# Shaping a minibinder for a lettuce importin domain protein

A binder for this site must cover greasy side chains while giving the polar groups beside them a substitute for the water they lose. The target, an importin N-terminal domain-containing protein from Lactuca, presents helices that mix leucines with charged residues, followed by a loop bearing aromatic rings. The binder is a helical protein of 76 residues.

Target sequence: MEGGTCLGLVARTVGNDIVPLVMPFIEENITKPDWRQREGATYAFGSILEGPSPNQLTPLVNVALNFMLTALTKDPSNHVKDTTTWTLGSQIRYPIW

Starting binder: QNWRAKMREFFLLLRRIDRKTDSPKTKDRARAILEESVNRIQEINASGLSEKEIEERAEEVFEEGIERYRAILAAL

The predicted pose of the binder on its target:
């Protein structure tokens, strides 16, 4: 099934509990100078969006939106830009918030 | 559902423009369209409209952005 990532499957299983498990990793890595770490953080964020309730997600997405819109056009890494595009276009329910 | 498809296409076209050109003016134009579109989505979300009407208005915003991005791509 082309329905998600391994981390996404875990997120769907544990629901809101995925947030404290993964968000510290995301927050630590999203501003690192190594693109691999920034891409990993972005990928992890996009992967877990199916798990938490909308009430838990809304503040996370609102904060993350600023980072992602900046990365989409200004990050030096095409890998980060590609992963950010995937997160914004496929994984976030932003217009419904 | 249609707004999600338009949102996906919108971001894919923006990414394609960014990949296809090194022109700072073209990249700035594409970013301006993104910022205008996001601002309009934020206004729609704050408007007090029903969920269905918000989705319809959001679909329109993304469709307008898609047309603008397609015009940029056609000129590259």
């Amino acid at each position: 099934m082309e329905g998600g990532t391994c981390l996404g499957l875990v997120a769907r299983t544990v629901g809101n509990d995925i947030v404290p498990l993964v968000m510290p990793f995301i927050e630590e890595n999203i501003t690192k100078p190594d693109w691999r770490q920034r891409e990993g953080a972005t990928y992890a964020f996009g992967s877990i969006l199916e798990g938490p309730s909308p009430n838990q997600l809304t503040p996370l997405v609102n904060v993350a939106l600023n980072f992602m819109l900046t990365a989409l056009t200004k990050d030096p890494s095409n890998h980060v830009k590609d992963t950010t595009t995937w997160t914004l276009g496929s994984q976030i329910r932003y217009p419904i918030w | 559902q249609n707004w999600r498809a338009k949102m996906r296409e919108f971001f894919l076209l923006l990414r394609r423009i960014d990949r296809k050109t090194d022109s700072p003016k073209t990249k700035d134009r594409a970013r301006a369209i993104l910022e205008e579109s996001v601002n309009r989505i934020q206004e729609i979300n704050a408007s007090g409209l029903s969920e269905k009407e918000i989705e319809e208005r959001a679909e329109e915003v993304f469709e307008e952005g898609i047309e603008r991005y397609r015009a940029i791509l056609a000129a590259l």

All structures and binding effects described here come from computation, not measurement. Each mutant is made from the incumbent, the best design so far, and compared with it. Replacements are always in the binder.

## 1. Mutant R19N

R19N, in the binder's first helix, is predicted to diminish binding. Arginine forms a salt bridge with target D82, whereas the shorter, neutral asparagine finds no lasting partner. Binder R8 also loses its hydrogen bond to target S90, and binder L14 its packing against target L72. The charge pair probably helps seat the whole helix. The starting design remains the incumbent.

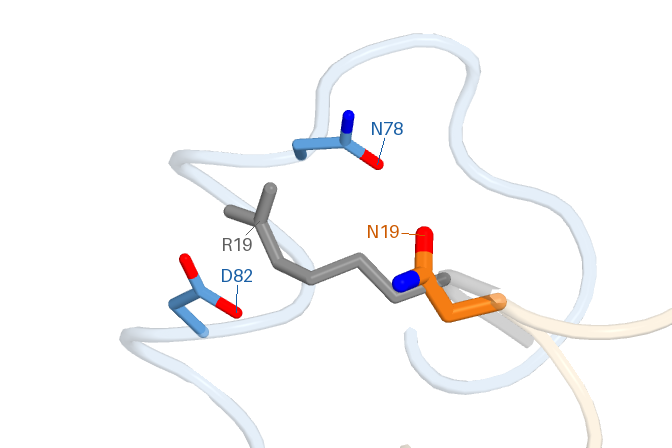
R19N near target N78 and D82, with the old side chain gray, the new one orange and target residues blue. Here and below, any dashes link polar atoms that lie close in one sampled model; the discussion ignores those that don't recur across predictions.

## 2. Mutant I41F, E55K

With I41F in helix 2 and E55K in helix 3, the mutant is expected to be a weaker binder. Isoleucine only grazes target P95, while phenylalanine rests against target W97. Lysine reaches target P95, where glutamate has no regular contact. These added contacts do not explain the loss, and neither replacement is kept.

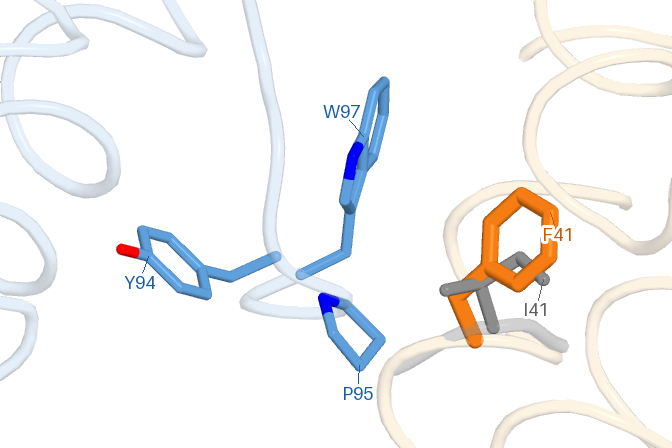
I41F with target Y94, P95 and W97.

## 3. Mutant D18N, L34I, I41V

Combining D18N in helix 1 with L34I and I41V in helix 2 gives a large predicted loss. The mutant cannot be placed reliably on the target, so its contacts are unknown. Asparagine lacks the charge that pairs binder D18 with target K81, and isoleucine reshapes a side chain lying against target L69. Either could matter, as could the smaller valine. The incumbent stays.

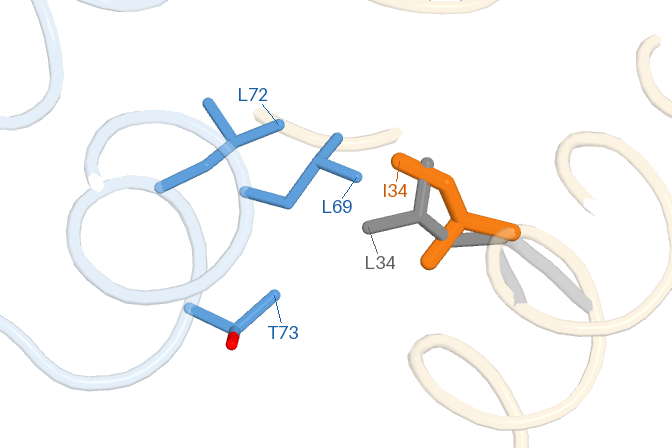
L34I overlaid on the incumbent's pose, with target L69, L72 and T73.

## 4. Mutant W3V

W3V, near the start of helix 1, is predicted to boost binding. Tryptophan lies against target R93 and P95, while valine makes no persistent contact, so the contacts alone do not account for the gain. Perhaps the bulky ring keeps the target loop from settling against the rest of the binder. This mutant becomes the incumbent.

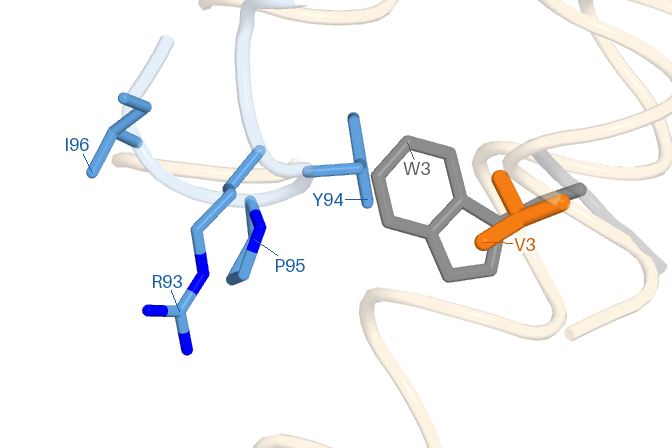
W3V with target R93, Y94, P95 and I96.

## 5. Mutant R4M, R19Q, V38A

R4M and R19Q in helix 1, together with V38A in helix 2, make a mutant far inferior by the score. No dependable binding arrangement emerges. Methionine removes a positive charge beside target R93, but glutamine gives up the salt bridge to target D82, and alanine trims a side chain touching target L69 and W97. The last two seem the likelier costs. All three are discarded.

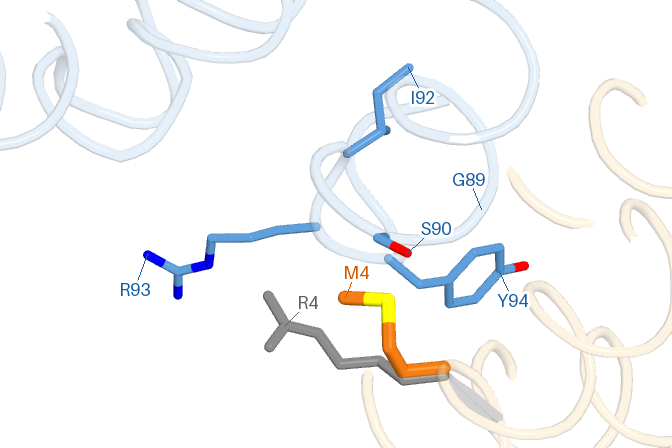
R4M overlaid on the incumbent's pose, with target G89, S90, I92, R93 and Y94.

## 6. Mutant D18W, I41M

For D18W with I41M, the predicted effect is strongly negative, and the binder's position becomes uncertain. In the incumbent, D18 pairs with target K81 and I41 sits against target W97. A large neutral ring cannot reproduce that salt bridge, although the more flexible methionine may share the blame. Neither is carried forward.

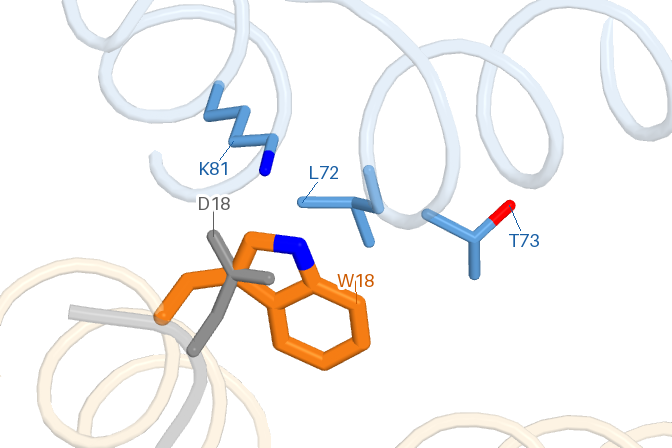
D18W with target L72, T73 and K81.

## 7. Mutant M7L, D18E, A58D

The mutant carrying M7L and D18E in helix 1 and A58D in helix 3 is expected to be a much weaker binder. Its modelled complex is too uncertain to interpret. Leucine adds a branch where methionine touches target I92 and Y94. Glutamate keeps the charge facing target K81 but lengthens its reach, and aspartate charges a position with no consistent target contact. The effects cannot be separated, and the incumbent stands.

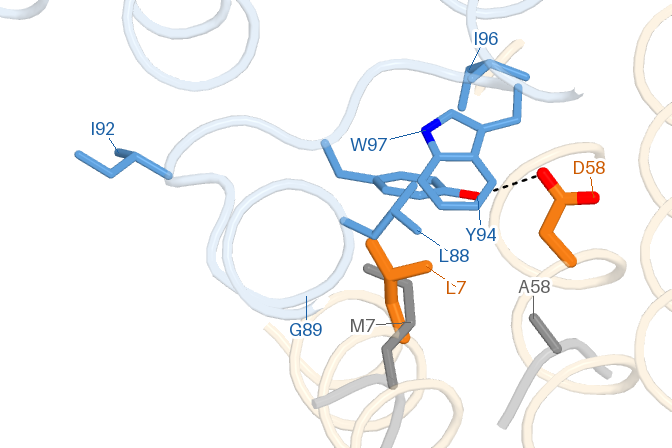
M7L and A58D with target L88, G89, I92, Y94, I96 and W97.

## 8. Mutant A58K

A58K alone brings a predicted loss. Unlike alanine, lysine reaches target W97, lying against it and hydrogen bonding to its backbone. Meanwhile, binder N45 loses its packing with that tryptophan. The longer side chain may disrupt an existing fit worth more than the new bond. Alanine stays.

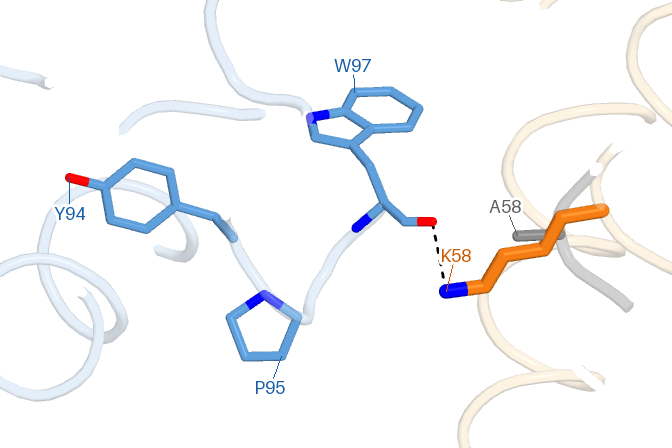
A58K with target Y94, P95 and W97.

## 9. Mutant R8V, R15Y, R19D

R8V, R15Y and R19D, all in helix 1, are predicted to diminish binding sharply, leaving no trustworthy model of the complex. Binder R8 only brushes target G89 and S90, but R15 and R19 both form salt bridges with target D82. Removing both and introducing an acid nearby plausibly turns attraction into repulsion. The set is dropped.

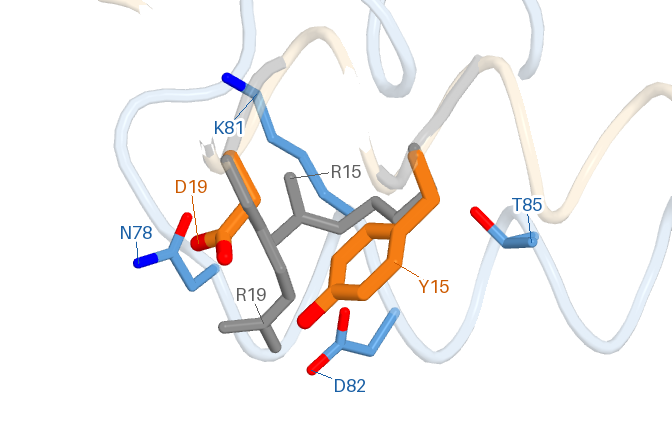
R15Y and R19D overlaid on the incumbent's pose, with target N78, K81, D82 and T85.

## 10. Mutant F11Y, L14K, L34V

F11Y and L14K in helix 1, plus L34V in helix 2, produce a large predicted loss. How this mutant would dock is unresolved. Binder F11 nestles among target L72, L88, G89 and W97, where a hydroxyl could be costly to bury. Lysine brings charge near target L72, and valine shortens the side chain meeting target L69. Each could spoil the hydrophobic fit, and none is retained.

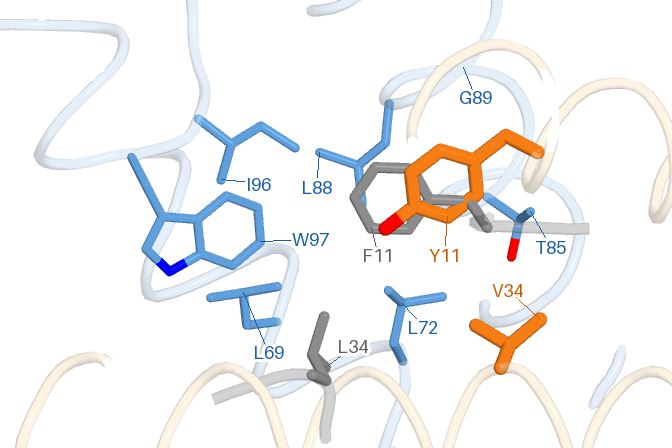
F11Y and L34V with target L69, L72, T85, L88, G89, I96 and W97.

## 11. Mutant D18Y, I54M

D18Y paired with I54M in helix 3 is far inferior by the score, with no credible placement on the target. Binder I54 has only a glancing contact with target Y94, so suspicion falls mainly on tyrosine, which cannot form the salt bridge to target K81. The incumbent is unchanged.

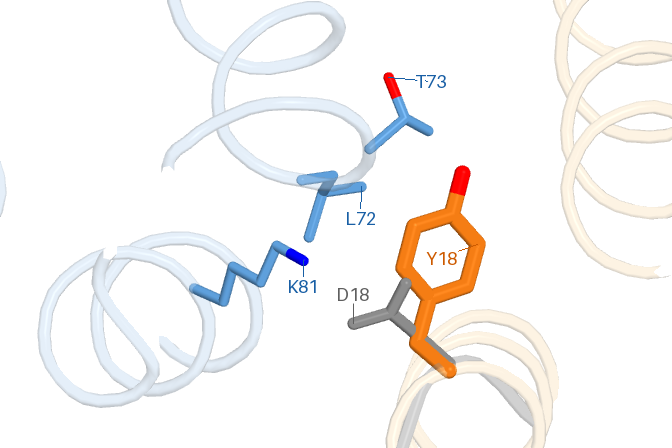
D18Y overlaid on the incumbent's pose, with target L72, T73 and K81.

## 12. Mutant M7R, R31E

M7R in helix 1 and R31E in helix 2 deliver a predicted gain. Methionine offers only packing against target I92 and Y94. Arginine lies along target G89 and I92 and hydrogen bonds to the backbone of target L88, G89 and I92. Where a helix ends, backbone carbonyls often lack partners, which suits arginine's donor groups.

At binder position 31, glutamate gives up a hydrogen bond to target T73 but still rests against it, and turns a like-charge encounter with target K74 into a salt bridge. Elsewhere, binder V3 now meets target I96, and binder R4 no longer has its charge close to target R93. Either replacement could drive the gain, and both enter the new incumbent.

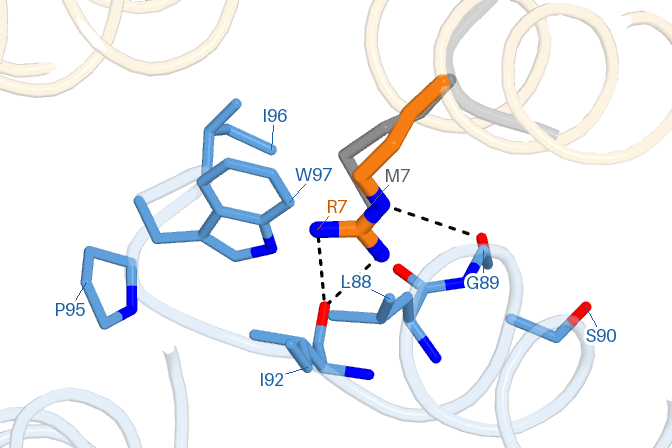
M7R with target L88, G89, S90, I92, P95, I96 and W97.

## 13. Mutant D18S, A58I

The predicted effect of D18S with A58I is negative. Serine only skims target K81, losing the salt bridge, while isoleucine firms up alanine's faint contact with target I96. The extra packing may not repay the lost charge pair, or bulk at binder position 58 may itself be unhelpful. Both are set aside.

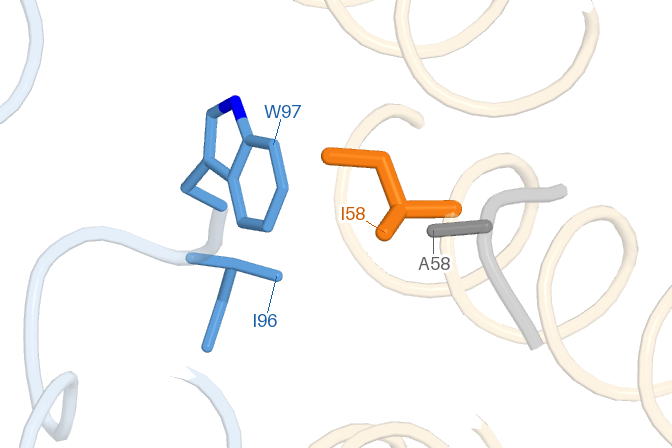
A58I with target I96 and W97.

## 14. Mutant V3M, L14Y, R15N

With V3M, L14Y and R15N, all in helix 1, the mutant is expected to be a stronger binder. Methionine trades valine's packing against target I96 for light contact with target P95 and W97. Tyrosine keeps leucine's contact with target L72 and extends to T73. Asparagine hydrogen bonds to target D82, giving up arginine's salt bridge there and its hydrogen bond to target N78, but also removing a positive charge beside target K81.

New packing appears between binder L12 and target T85, binder R19 and target N78, and binder L34 and target L72. This suggests a closer overall fit, though no single replacement can be credited. The mutant takes over as incumbent.

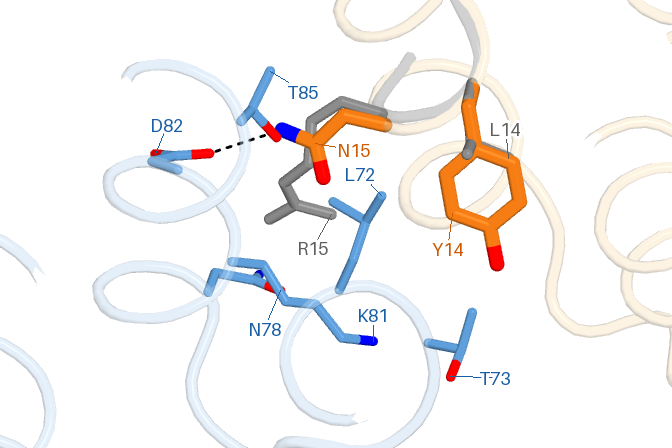
R15N and L14Y with target L72, T73, N78, K81, D82 and T85.

## 15. Mutant R4D, Q42F

R4D in helix 1 with Q42F in helix 2 leaves predicted binding about the same. Aspartate forms a salt bridge with target R93 in place of arginine's packing and backbone hydrogen bond. Phenylalanine touches target L65, as glutamine does, and binder R7 loses its packing against target I92. The exchanges may simply cancel, and the incumbent is retained.

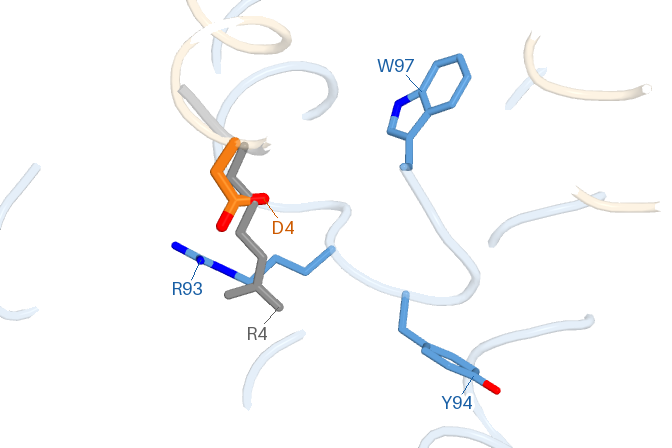
R4D with target R93, Y94 and W97.

## 16. Mutant E55M

E55M, in helix 3, is essentially level with the incumbent by the score. Glutamate lies against target P95, whereas methionine just grazes target I96, and binder R7 loses its packing with target W97. These contacts appear to count for little on balance. Glutamate stays.

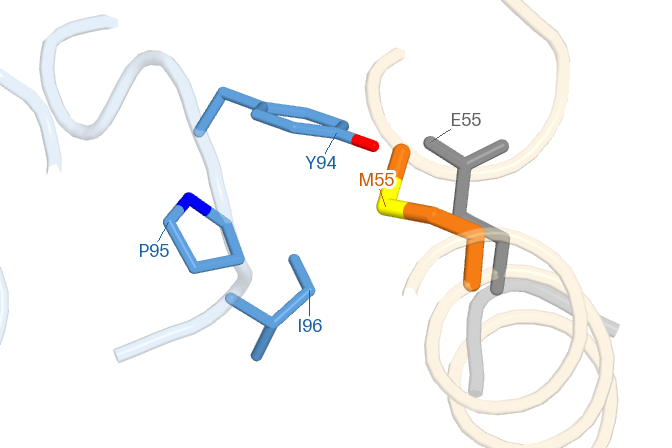
E55M with target Y94, P95 and I96.

## 17. Mutant N15D, Q42N, F62L

N15D, Q42N and F62L, one in each helix, are predicted to diminish binding greatly. Aspartate turns a hydrogen bond with target D82 into a meeting of negative charges. Asparagine at binder position 42 exchanges packing against target L65 for a hydrogen bond to target W97, while leucine loses phenylalanine's contact with that tryptophan. Binder R4 and R7 also lose hydrogen bonds to the backbone of target R93 and G89, respectively. Repulsion and poorer packing may both contribute, and the mutant is rejected.

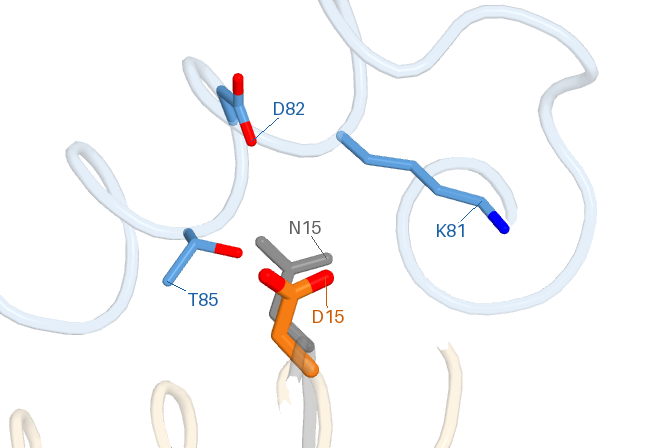
N15D with target K81, D82 and T85.

## 18. Mutant I54L

I54L, in helix 3, makes no appreciable predicted difference. Both isomers make only marginal contact with target P95, which probably leaves their branching unimportant. The incumbent holds.

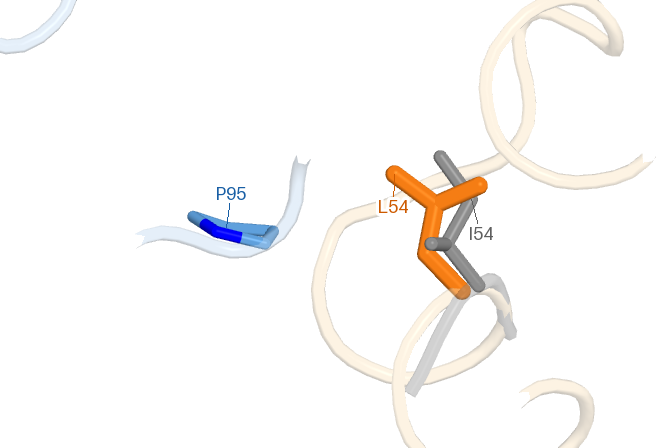
I54L with target P95.

## The final design and what the target favors

Mutant 14 is the best design overall, with a confidently modelled interface and a large predicted gain over the start. Its net replacements are W3M, M7R, L14Y, R15N and R31E.

Final binder: QNMRAKRREFFLLYNRIDRKTDSPKTKDRAEAILEESVNRIQEINASGLSEKEIEERAEEVFEEGIERYRAILAAL

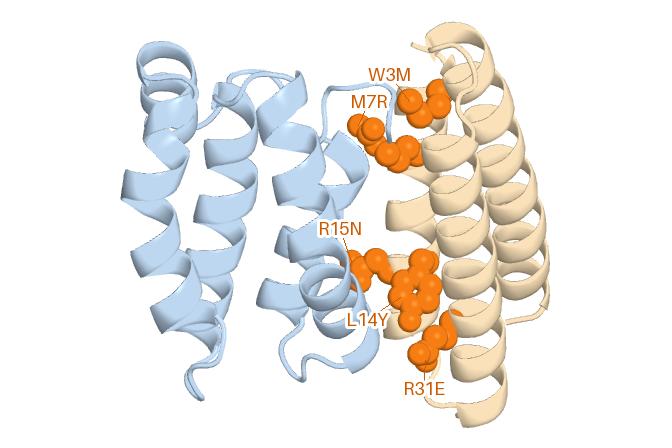
The final complex, with the target pale blue, the binder pale orange and side chains that differ from the start as orange spheres.

The predictions favor a hydrophobic center. Binder F11, Y14, L34 and V38 together cover target L69, L72 and L88, while binder F11, V38, I41 and F62 surround target W97. Beside this patch, arginine at binder position 7 supplies hydrogen bonds to the backbone of target L88, G89, I92 and W97.

Around that center, they favor matched charges: binder D18 with target K81, binder R19 with target D82, and binder E31 with target K74. Binder position 15, near both target K81 and D82, appears suited to a small neutral hydrogen-bonding side chain. Every mutant that replaces D18 or R19 fares worse, although only R19 is tested alone.

The predictions argue against tryptophan at binder position 3 and lysine at 58. Less directly, they discourage acids facing target D82 and smaller or charged side chains in the hydrophobic center. Binder positions 54 and 55 tolerate leucine and methionine, respectively. Added contacts do not guarantee a predicted gain, so each replacement is best judged by what happens to the whole interface.